The target is a bacterial AraC family transcriptional regulator.

Target sequence: MREGGHRFERVRDYLHDNYMHPVTLDELARVASLSPWHFQRQFKAHFHVTPHQMLMAIRLWRAKAFLTLGMPAADVAAATGLTDQSHLTRAFTHRYGITPVRYQKQVYPR

Starting minibinder sequence: MSIKEILKKFFKVKKFSELSDEDKAKVAGGIIKGLPLEELEKIIKSPDGEKFFSGMAKGLTKQDIKDFKLIERTENLEDSDEIIKAAEKLLK

Predicted starting complex, target first:
């Protein structure tokens, strides 16, 4: 059993369970049983993204699901732990090339 | 919730490969798109389930598959390849 890989998968699973509210580097480092300095470096070496990049990927991934189900964009921002609808729109558009409202029009059945 | 819990709870099977092609598409699409269990249940059990599934499938992209590979939960790793194959059939 690979102990190092297991600790970082635990952090990823923790992010899935906690993305909807603030998550600190310190709490993720505690899940990994590492100092914040070592955690950041080893996490990036393992996943090839930073912890913040993974958290944002999870949040935006959930946002797409909620938009598909018809949730208004303002509510999606709150449900996914983003500061507000403007933050959701900027992050979502940067990652996916389309605004949340326009994405919802394409995928939500009428 | 793990894919194994989804399979047992909703379909009474042990492996993703035991699902019909229709059910594979629903489960894989929901997992790749990140639906919470409660929302996936609506797709599977609701009278409007096909409507929700159709909308979810239209929005599926190659980026969704890349994101899934990055962020997939540990419990899904065993079935990851079959989930991805089923989801790729939904792409145009």
């Amino acid at each position: 059993m690979r102990e190092g890989g297991h600790r970082f998968e635990r952090v990823r699973d923790y992010l899935h369970d906690n993305y909807m509210h603030p998550v600190t580097l310190d709490e993720l480092a505690r899940v990994a049983s590492l100092s914040p300095w070592h955690f950041q470096r080893q996490f990036k070496a393992h996943f090839h993204v930073t912890p913040h990049q993974m958290l944002m990927a999870i949040r935006l991934w959930r946002a797409k699901a909620f938009l598909t189900l018809g949730m208004p964009a303002a509510d999606v921002a709150a449900a996914t732990g983003l500061t507000d609808q403007s933050h959701l729109t900027r992050a979502f558009t940067h990652r996916y090339g389309i605004t949340p409202v326009r994405y919802q029009k394409q995928v939500y059945p009428r | 919730m793990s894919i194994k819990e989804i399979l047992k709870k909703f379909f009474k099977v042990k492996k993703f490969s035991e699902l019909s092609d229709e059910d594979k598409a629903k489960v894989a699409g929901g997992i790749i798109k990140g639906l919470p269990l409660e929302e996936l249940e609506k797709i599977i059990k609701s009278p409007d389930g096909e409507k929700f599934f159709s909308g979810m499938a239209k929005g599926l992209t190659k980026q969704d598959i890349k994101d899934f590979k990055l962020i997939e939960r540990t419990e899904n790793l065993e079935d990851s390849d079959e989930i991805i194959k089923a989801a790729e059939k939904l792409l145009k």

Every structure and binding outcome described here is a computational prediction rather than a measurement.

## Round 1

The binder receives p.Leu35Phe, p.Lys58Leu and p.Asp67Trp. Its loop residue Leu35 rests against target Ala65 and Leu69, Lys58 grazes target Gln106, and Asp67 in helix 5 forms a salt bridge with target Arg95 and a hydrogen bond with Tyr96.

The variant ranks far worse than the start and cannot be placed reliably on the target. Exchanging a paired charge for a bulky ring is one plausible cause.

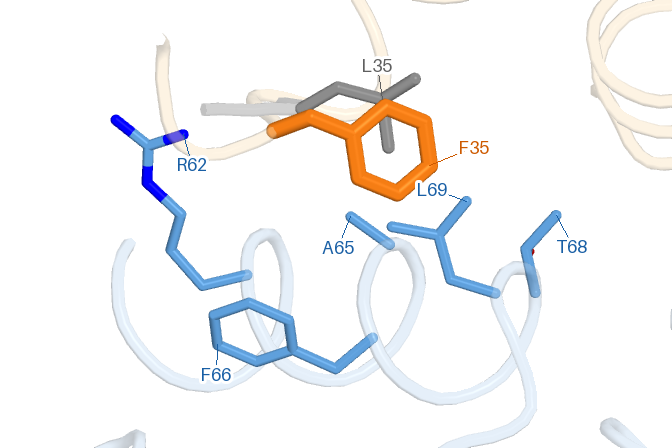
Binder p.Leu35Phe, overlaid on the earlier pose, with the old side chain gray, the new one orange, and target Arg62, Ala65, Phe66, Thr68 and Leu69 blue. The close-ups each come from a single predicted structure, whose polar contacts are dashed; some don't hold up in repeat predictions, and the text doesn't count them.

## Round 2

This round combines p.Lys51Arg, p.Gly59Glu and p.Leu70His. In binder helix 4, Lys51 brushes target Pro109, and Gly59 skims target Tyr103 and Val107. Leu70 lies against target Val49 and Met54, its backbone hydrogen-bonded to Arg12.

By the score, the result is greatly inferior. No dependable complex emerges; polar histidine may suit the nonpolar patch poorly, although its effect is not isolated.

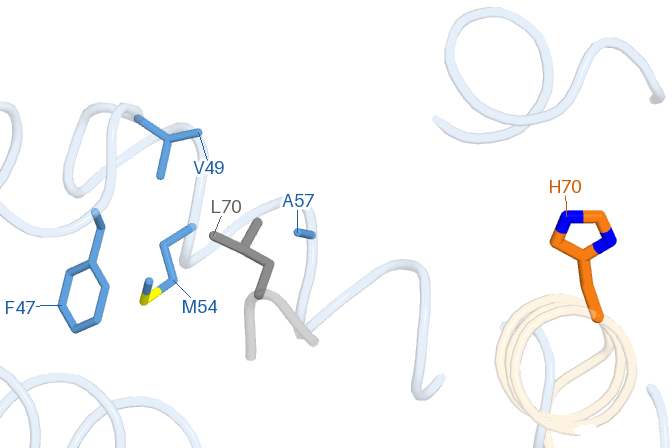
Binder p.Leu70His, overlaid on the earlier pose, near target Phe47, Val49, Met54 and Ala57.

## Round 3

The mutations are p.Phe52Met, p.Gly59Leu and p.Ile71Ser. Binder Phe52 lightly touches target Leu69, as Gly59 does target Tyr103 and Val107. Ile71 in helix 5 nestles against target His16, Ile58 and Trp61.

The modelled interaction gets weaker. Met52 and Leu59 both pack more closely, while Ser71 retains a backbone hydrogen bond to target His16 but stops packing against it. A small hydroxyl group in hydrophobic surroundings may outweigh the added contacts.

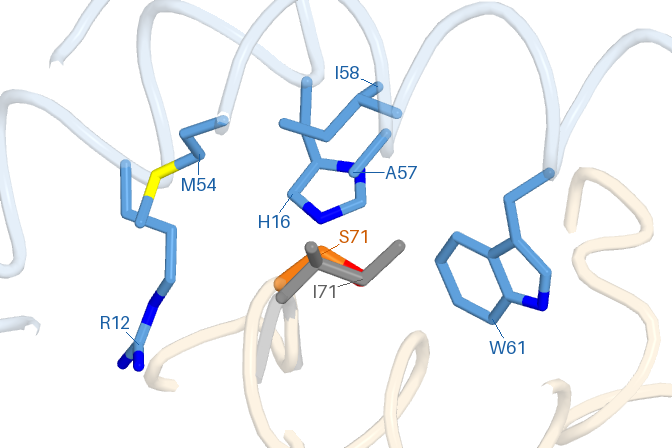
Binder p.Ile71Ser among target residues including His16, Ile58 and Trp61.

## Round 4

Alone, p.Leu35Lys replaces the binder leucine that lies on target Ala65 and Leu69.

It is predicted to diminish binding, so the starting design remains the current lead. Lys35 keeps only the Leu69 contact, and its charge is probably unwelcome on this nonpolar surface.

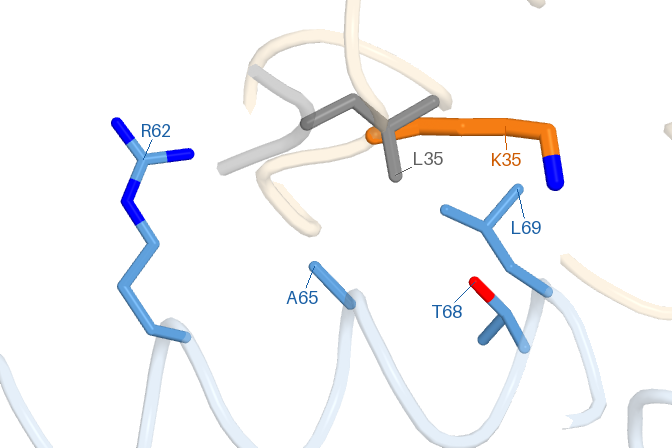
Binder p.Leu35Lys beside target Arg62, Ala65, Thr68 and Leu69.

## Round 5

In binder helix 2, p.Gly29Arg alters a residue with no persistent target contact.

The variant ranks better and becomes the current lead. Arg29 also stays clear of the target, although binder Phe52 now meets target Pro109. Arginine favors helices more than glycine does, so the benefit may come from a steadier fold.

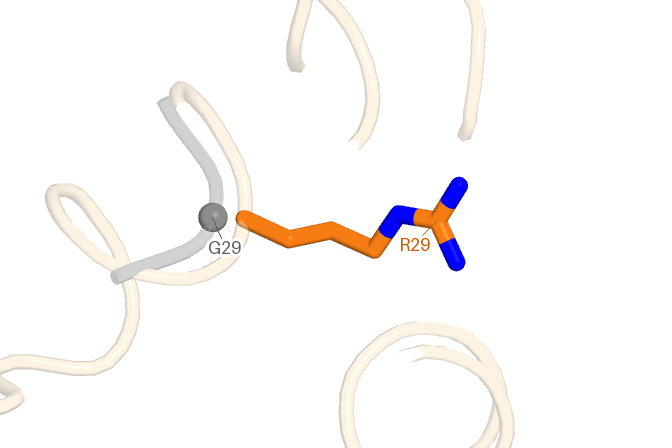
Binder p.Gly29Arg, with no target residue near enough to draw.

## Round 6

Next come p.Leu35Thr, p.Lys51Met and p.Leu77Asn. Binder Leu35 sits on target Ala65 and Leu69, Lys51 leans on target Pro109, and Leu77 in helix 6 grazes target Arg12.

The combination is superior by the score, and all three mutations are carried forward. Thr35 only brushes target Arg62 and Ala65, Met51 spans target Pro109 and Arg110, and Asn77 has no lasting partner. Binder Ile43 now reaches target Leu69. Leucine is evidently dispensable at position 35, but no single mutation can claim the gain.

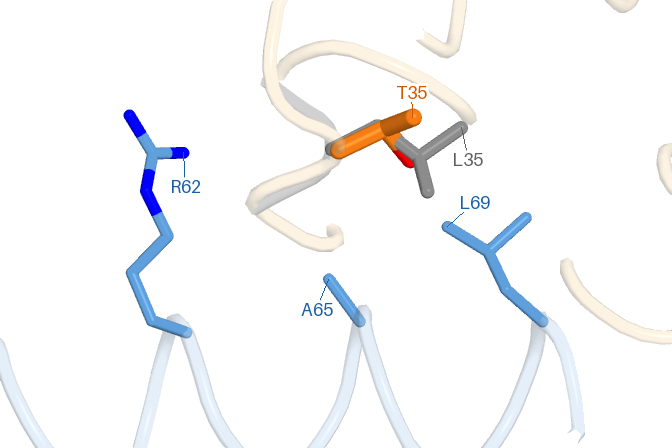
Binder p.Leu35Thr beside target Arg62, Ala65 and Leu69.

## Round 7

The mutation p.Gly34Leu changes a binder loop residue whose backbone hydrogen-bonds to target Arg62.

The modelled interaction becomes much weaker. Leu34 meets target Trp61 and helix 4 gains contacts, but the Arg62 bond disappears, as do those from binder Ile32 to target Trp61 and binder Lys33 to target Tyr103. The loop probably needs glycine's small size or conformational freedom to seat its backbone.

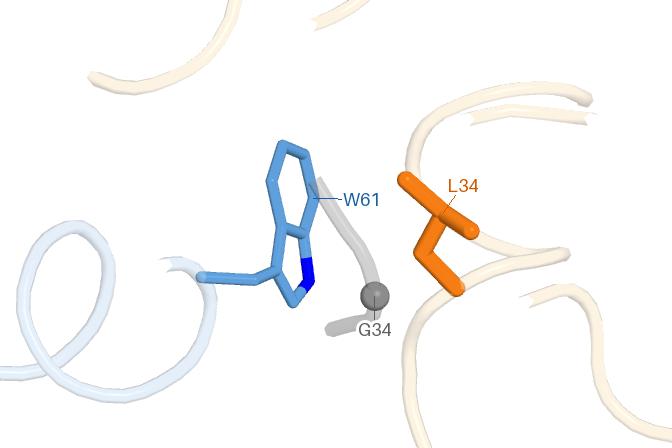
Binder p.Gly34Leu near target Trp61, with the earlier binder overlaid on the new pose.

## Round 8

Here p.Phe52His accompanies p.Leu70Val and p.Arg73Lys. Binder Phe52 contacts target Leu69 and Tyr108, and Leu70 covers target Val49 and Met54. Loop residue Arg73 lies against target His16 and pairs with Asp17.

This design ranks far worse. His52 and Val70 make only glancing contacts, and Lys73 trades both arginine interactions for a backbone bond to target Arg12. Binder Glu72 and Thr74 also lose their hydrogen bonds to the target. Valine may be too short, and lysine may substitute poorly for the flat guanidinium group.

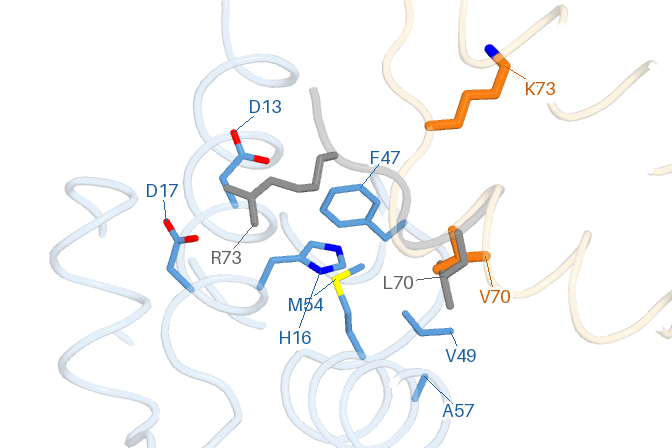
Binder p.Leu70Val and p.Arg73Lys with target residues including His16, Asp17, Val49 and Met54.

## Round 9

The single mutation p.Lys14Phe affects a binder loop position that does not consistently touch the target.

Predicted binding is sharply diminished. Phe14 finds no partner, and although binder Gln63 gains target Arg95, Gly34 and Pro36 lose their hold on target Arg62, and Pro36 also leaves Phe66. The effect appears indirect.

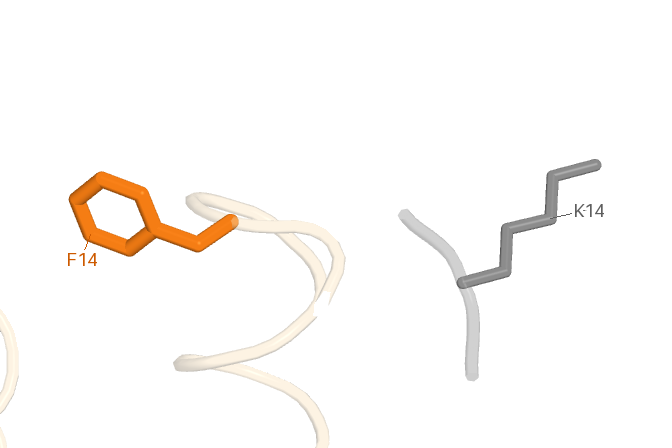
Binder p.Lys14Phe, with the earlier binder overlaid on the new pose and no target residue in range.

## Round 10

The binder takes p.Lys33Ala, p.Gly55Leu and p.Glu72Lys. Its Lys33 in helix 2 hydrogen-bonds to target Tyr103 but sits near the like-charged target Lys64. Gly55 in helix 4 skims target Thr68 and Val107, and the Glu72 backbone bonds to target Arg12.

Together they are predicted to boost binding, and the variant becomes the current lead. Ala33 lightly touches target Trp61 and Ala65, Leu55 packs against target Tyr108, and Lys72 keeps the backbone bond despite approaching the positive charge of Arg12. Binder Gly59 gains a backbone bond to target Lys64 and Lys58 meets target Val107, while binder Ile43, Met51 and Phe52 give up some packing. Relieved repulsion around Lys64 and the new leucine contact may both contribute.

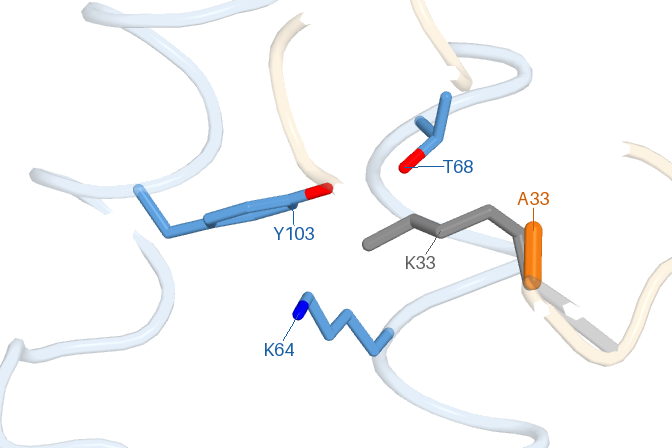
Binder p.Lys33Ala beside target Lys64, Thr68 and Tyr103.

## Round 11

On this new background, p.Gly34Leu again replaces the binder glycine bonded to target Arg62.

The variant is far inferior by the score and has no trustworthy docked arrangement. The apparent need for glycine thus persists with a smaller neighbor at position 33.

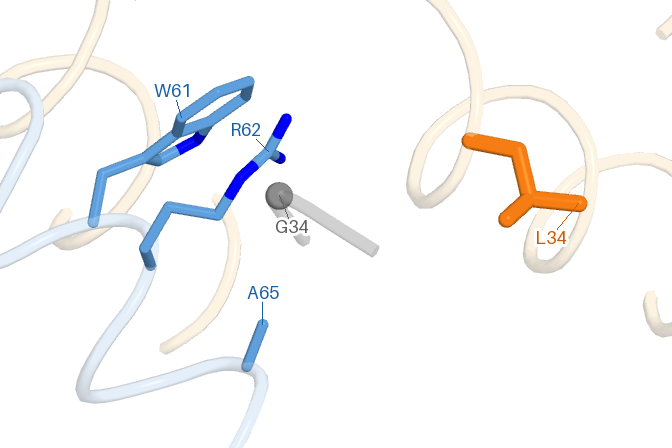
Binder p.Gly34Leu, overlaid on the earlier pose, near target Trp61, Arg62 and Ala65.

## Round 12

Now p.Gly34Leu is joined by p.Ile44Leu and p.Asn76Lys. Binder Gly34 bonds to target Arg62, whereas Ile44 in helix 3 and Asn76 in helix 6 lack stable target contacts.

The design ranks much worse, and its placement is uncertain. Losing the glycine is probably explanation enough.

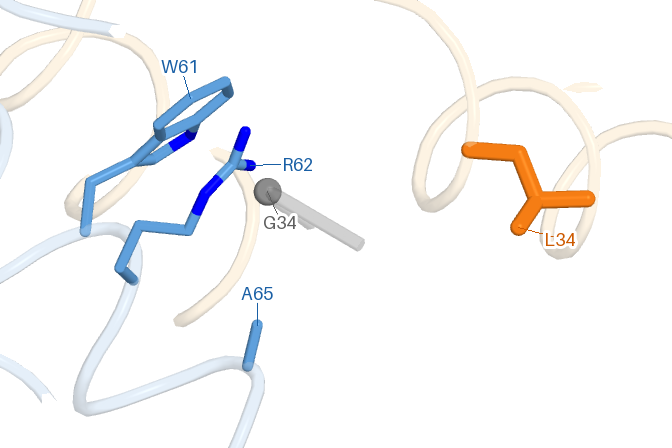
Target Trp61, Arg62 and Ala65 around binder p.Gly34Leu, overlaid on the earlier pose.

## Round 13

The current lead receives p.Lys14Phe, at a loop position still without a regular target partner.

Once more the modelled interaction is far weaker. Phe14 remains off the interface, and binder Ile71 gains packing against target His16. These contacts do not explain the decline.

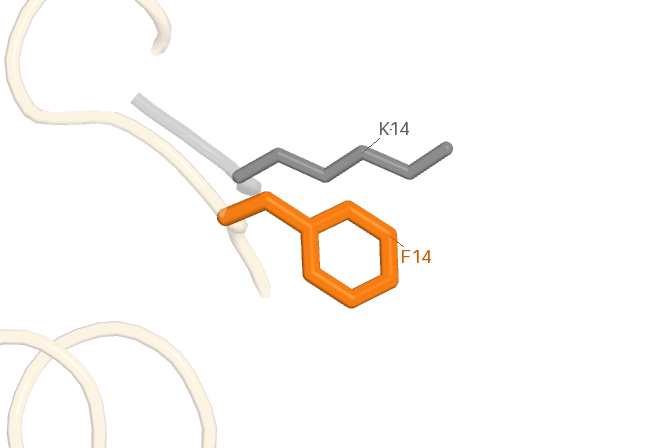
Binder p.Lys14Phe, with no target residue close enough to show.

## Round 14

This round introduces p.Thr61Ser, p.Asp67Glu and p.Arg73Asn. Binder loop residue Thr61 grazes target Lys64, Asp67 pairs with target Arg95, and Arg73 engages target His16 and Asp17.

The variant ranks far worse, with no reliable geometry to inspect. Both salt bridges may suffer, since glutamate shifts one charge outward and asparagine removes the other.

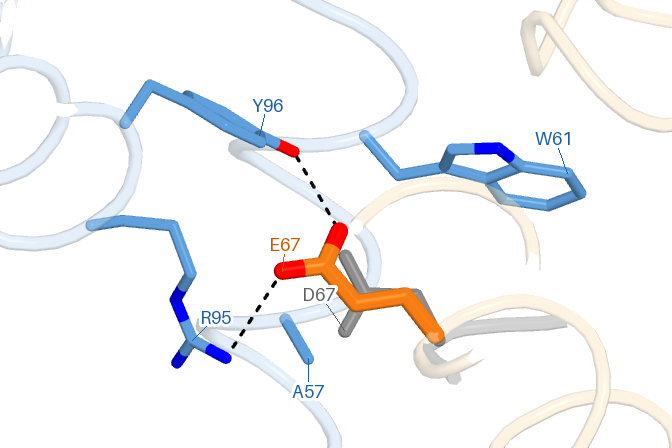
Binder p.Asp67Glu with target Ala57, Trp61, Arg95 and Tyr96.

## Round 15

The mutations are p.Asp23Asn and p.Ile32Leu in helix 2, plus p.Asn76Lys. Of the original binder residues, only Ile32 steadily engages the target, through a backbone hydrogen bond to Trp61.

A large loss of binding is predicted. Leu32 packs against target Trp61 without that bond. Contacts form elsewhere, but binder Pro36, Leu55 and Lys58 no longer pack against target Arg62, Tyr108 and Val107, respectively. Altered branching at position 32 may shift the binder, though the other mutations cannot be excluded.

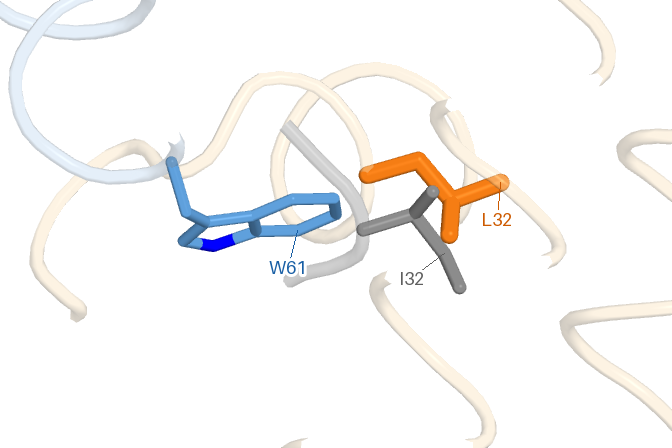
Binder p.Ile32Leu beside target Trp61.

## Round 16

Here p.Leu7Phe in helix 1 is combined with p.Gly34Leu and p.Asn76Lys. Binder Leu7 and Asn76 have no consistent target partners, while Gly34 bonds to target Arg62.

The result is greatly inferior by the score and yields no credible complex, in keeping with the poor showing of every design carrying Leu34.

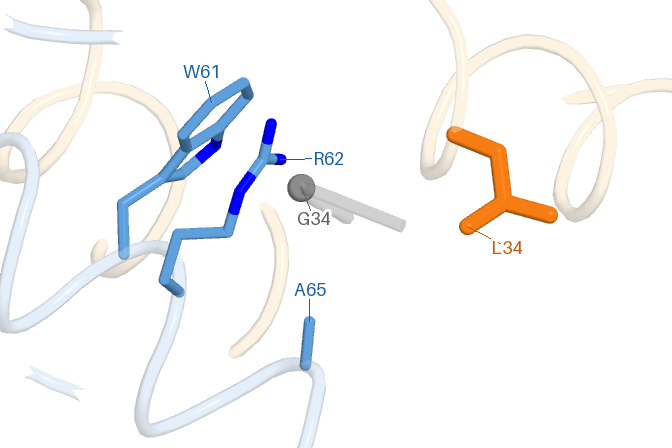
Binder p.Gly34Leu, overlaid on the earlier pose, with target Trp61, Arg62 and Ala65.

## The final design

The best design is that of round 10, which ranks far better than the start and has a confidently predicted interface. It carries p.Gly29Arg, p.Lys33Ala, p.Leu35Thr, p.Lys51Met, p.Gly55Leu, p.Glu72Lys and p.Leu77Asn.

Final sequence: MSIKEILKKFFKVKKFSELSDEDKAKVARGIIAGTPLEELEKIIKSPDGEMFFSLMAKGLTKQDIKDFKLIKRTENNEDSDEIIKAAEKLLK

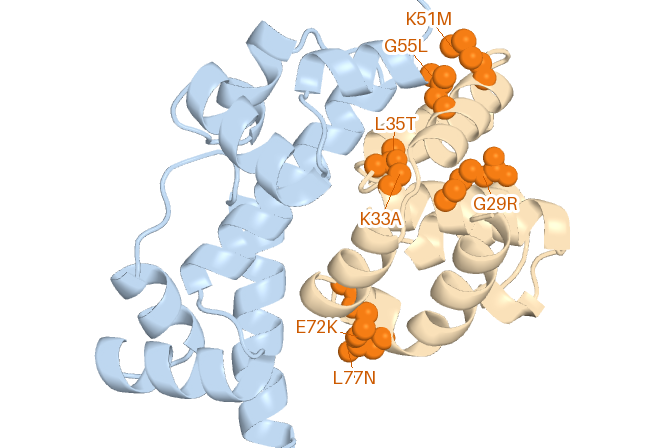
The whole final complex, with the target pale blue, the binder pale orange and side chains that differ from the start as orange spheres.

The predictions favor a binder whose helix 5 offers sizeable aliphatic side chains: Leu70 for target Val49 and Met54, and Ile71 for target Ala57, Ile58 and Trp61. Around them, binder Asp64, Asp67 and Arg73 pair with target Lys64, Arg95 and Asp17, respectively, and binder Thr74 hydrogen-bonds to target Asp13. A second anchor uses the backbones of binder Ile32 and Gly34 to hold target Trp61 and Arg62, supported by nonpolar Pro36, Phe52 and Leu55 against target Phe66, Leu69 and Tyr108.

The models also favor arginine over glycine at binder position 29 and accommodate small, uncharged residues at 33 and 35. Single mutations argue against leucine at 34, lysine at 35 and phenylalanine at 14. Combined mutations suggest, less directly, avoiding smaller or polar residues at 70 and 71, and even conservative replacements of Ile32, Asp67 and Arg73.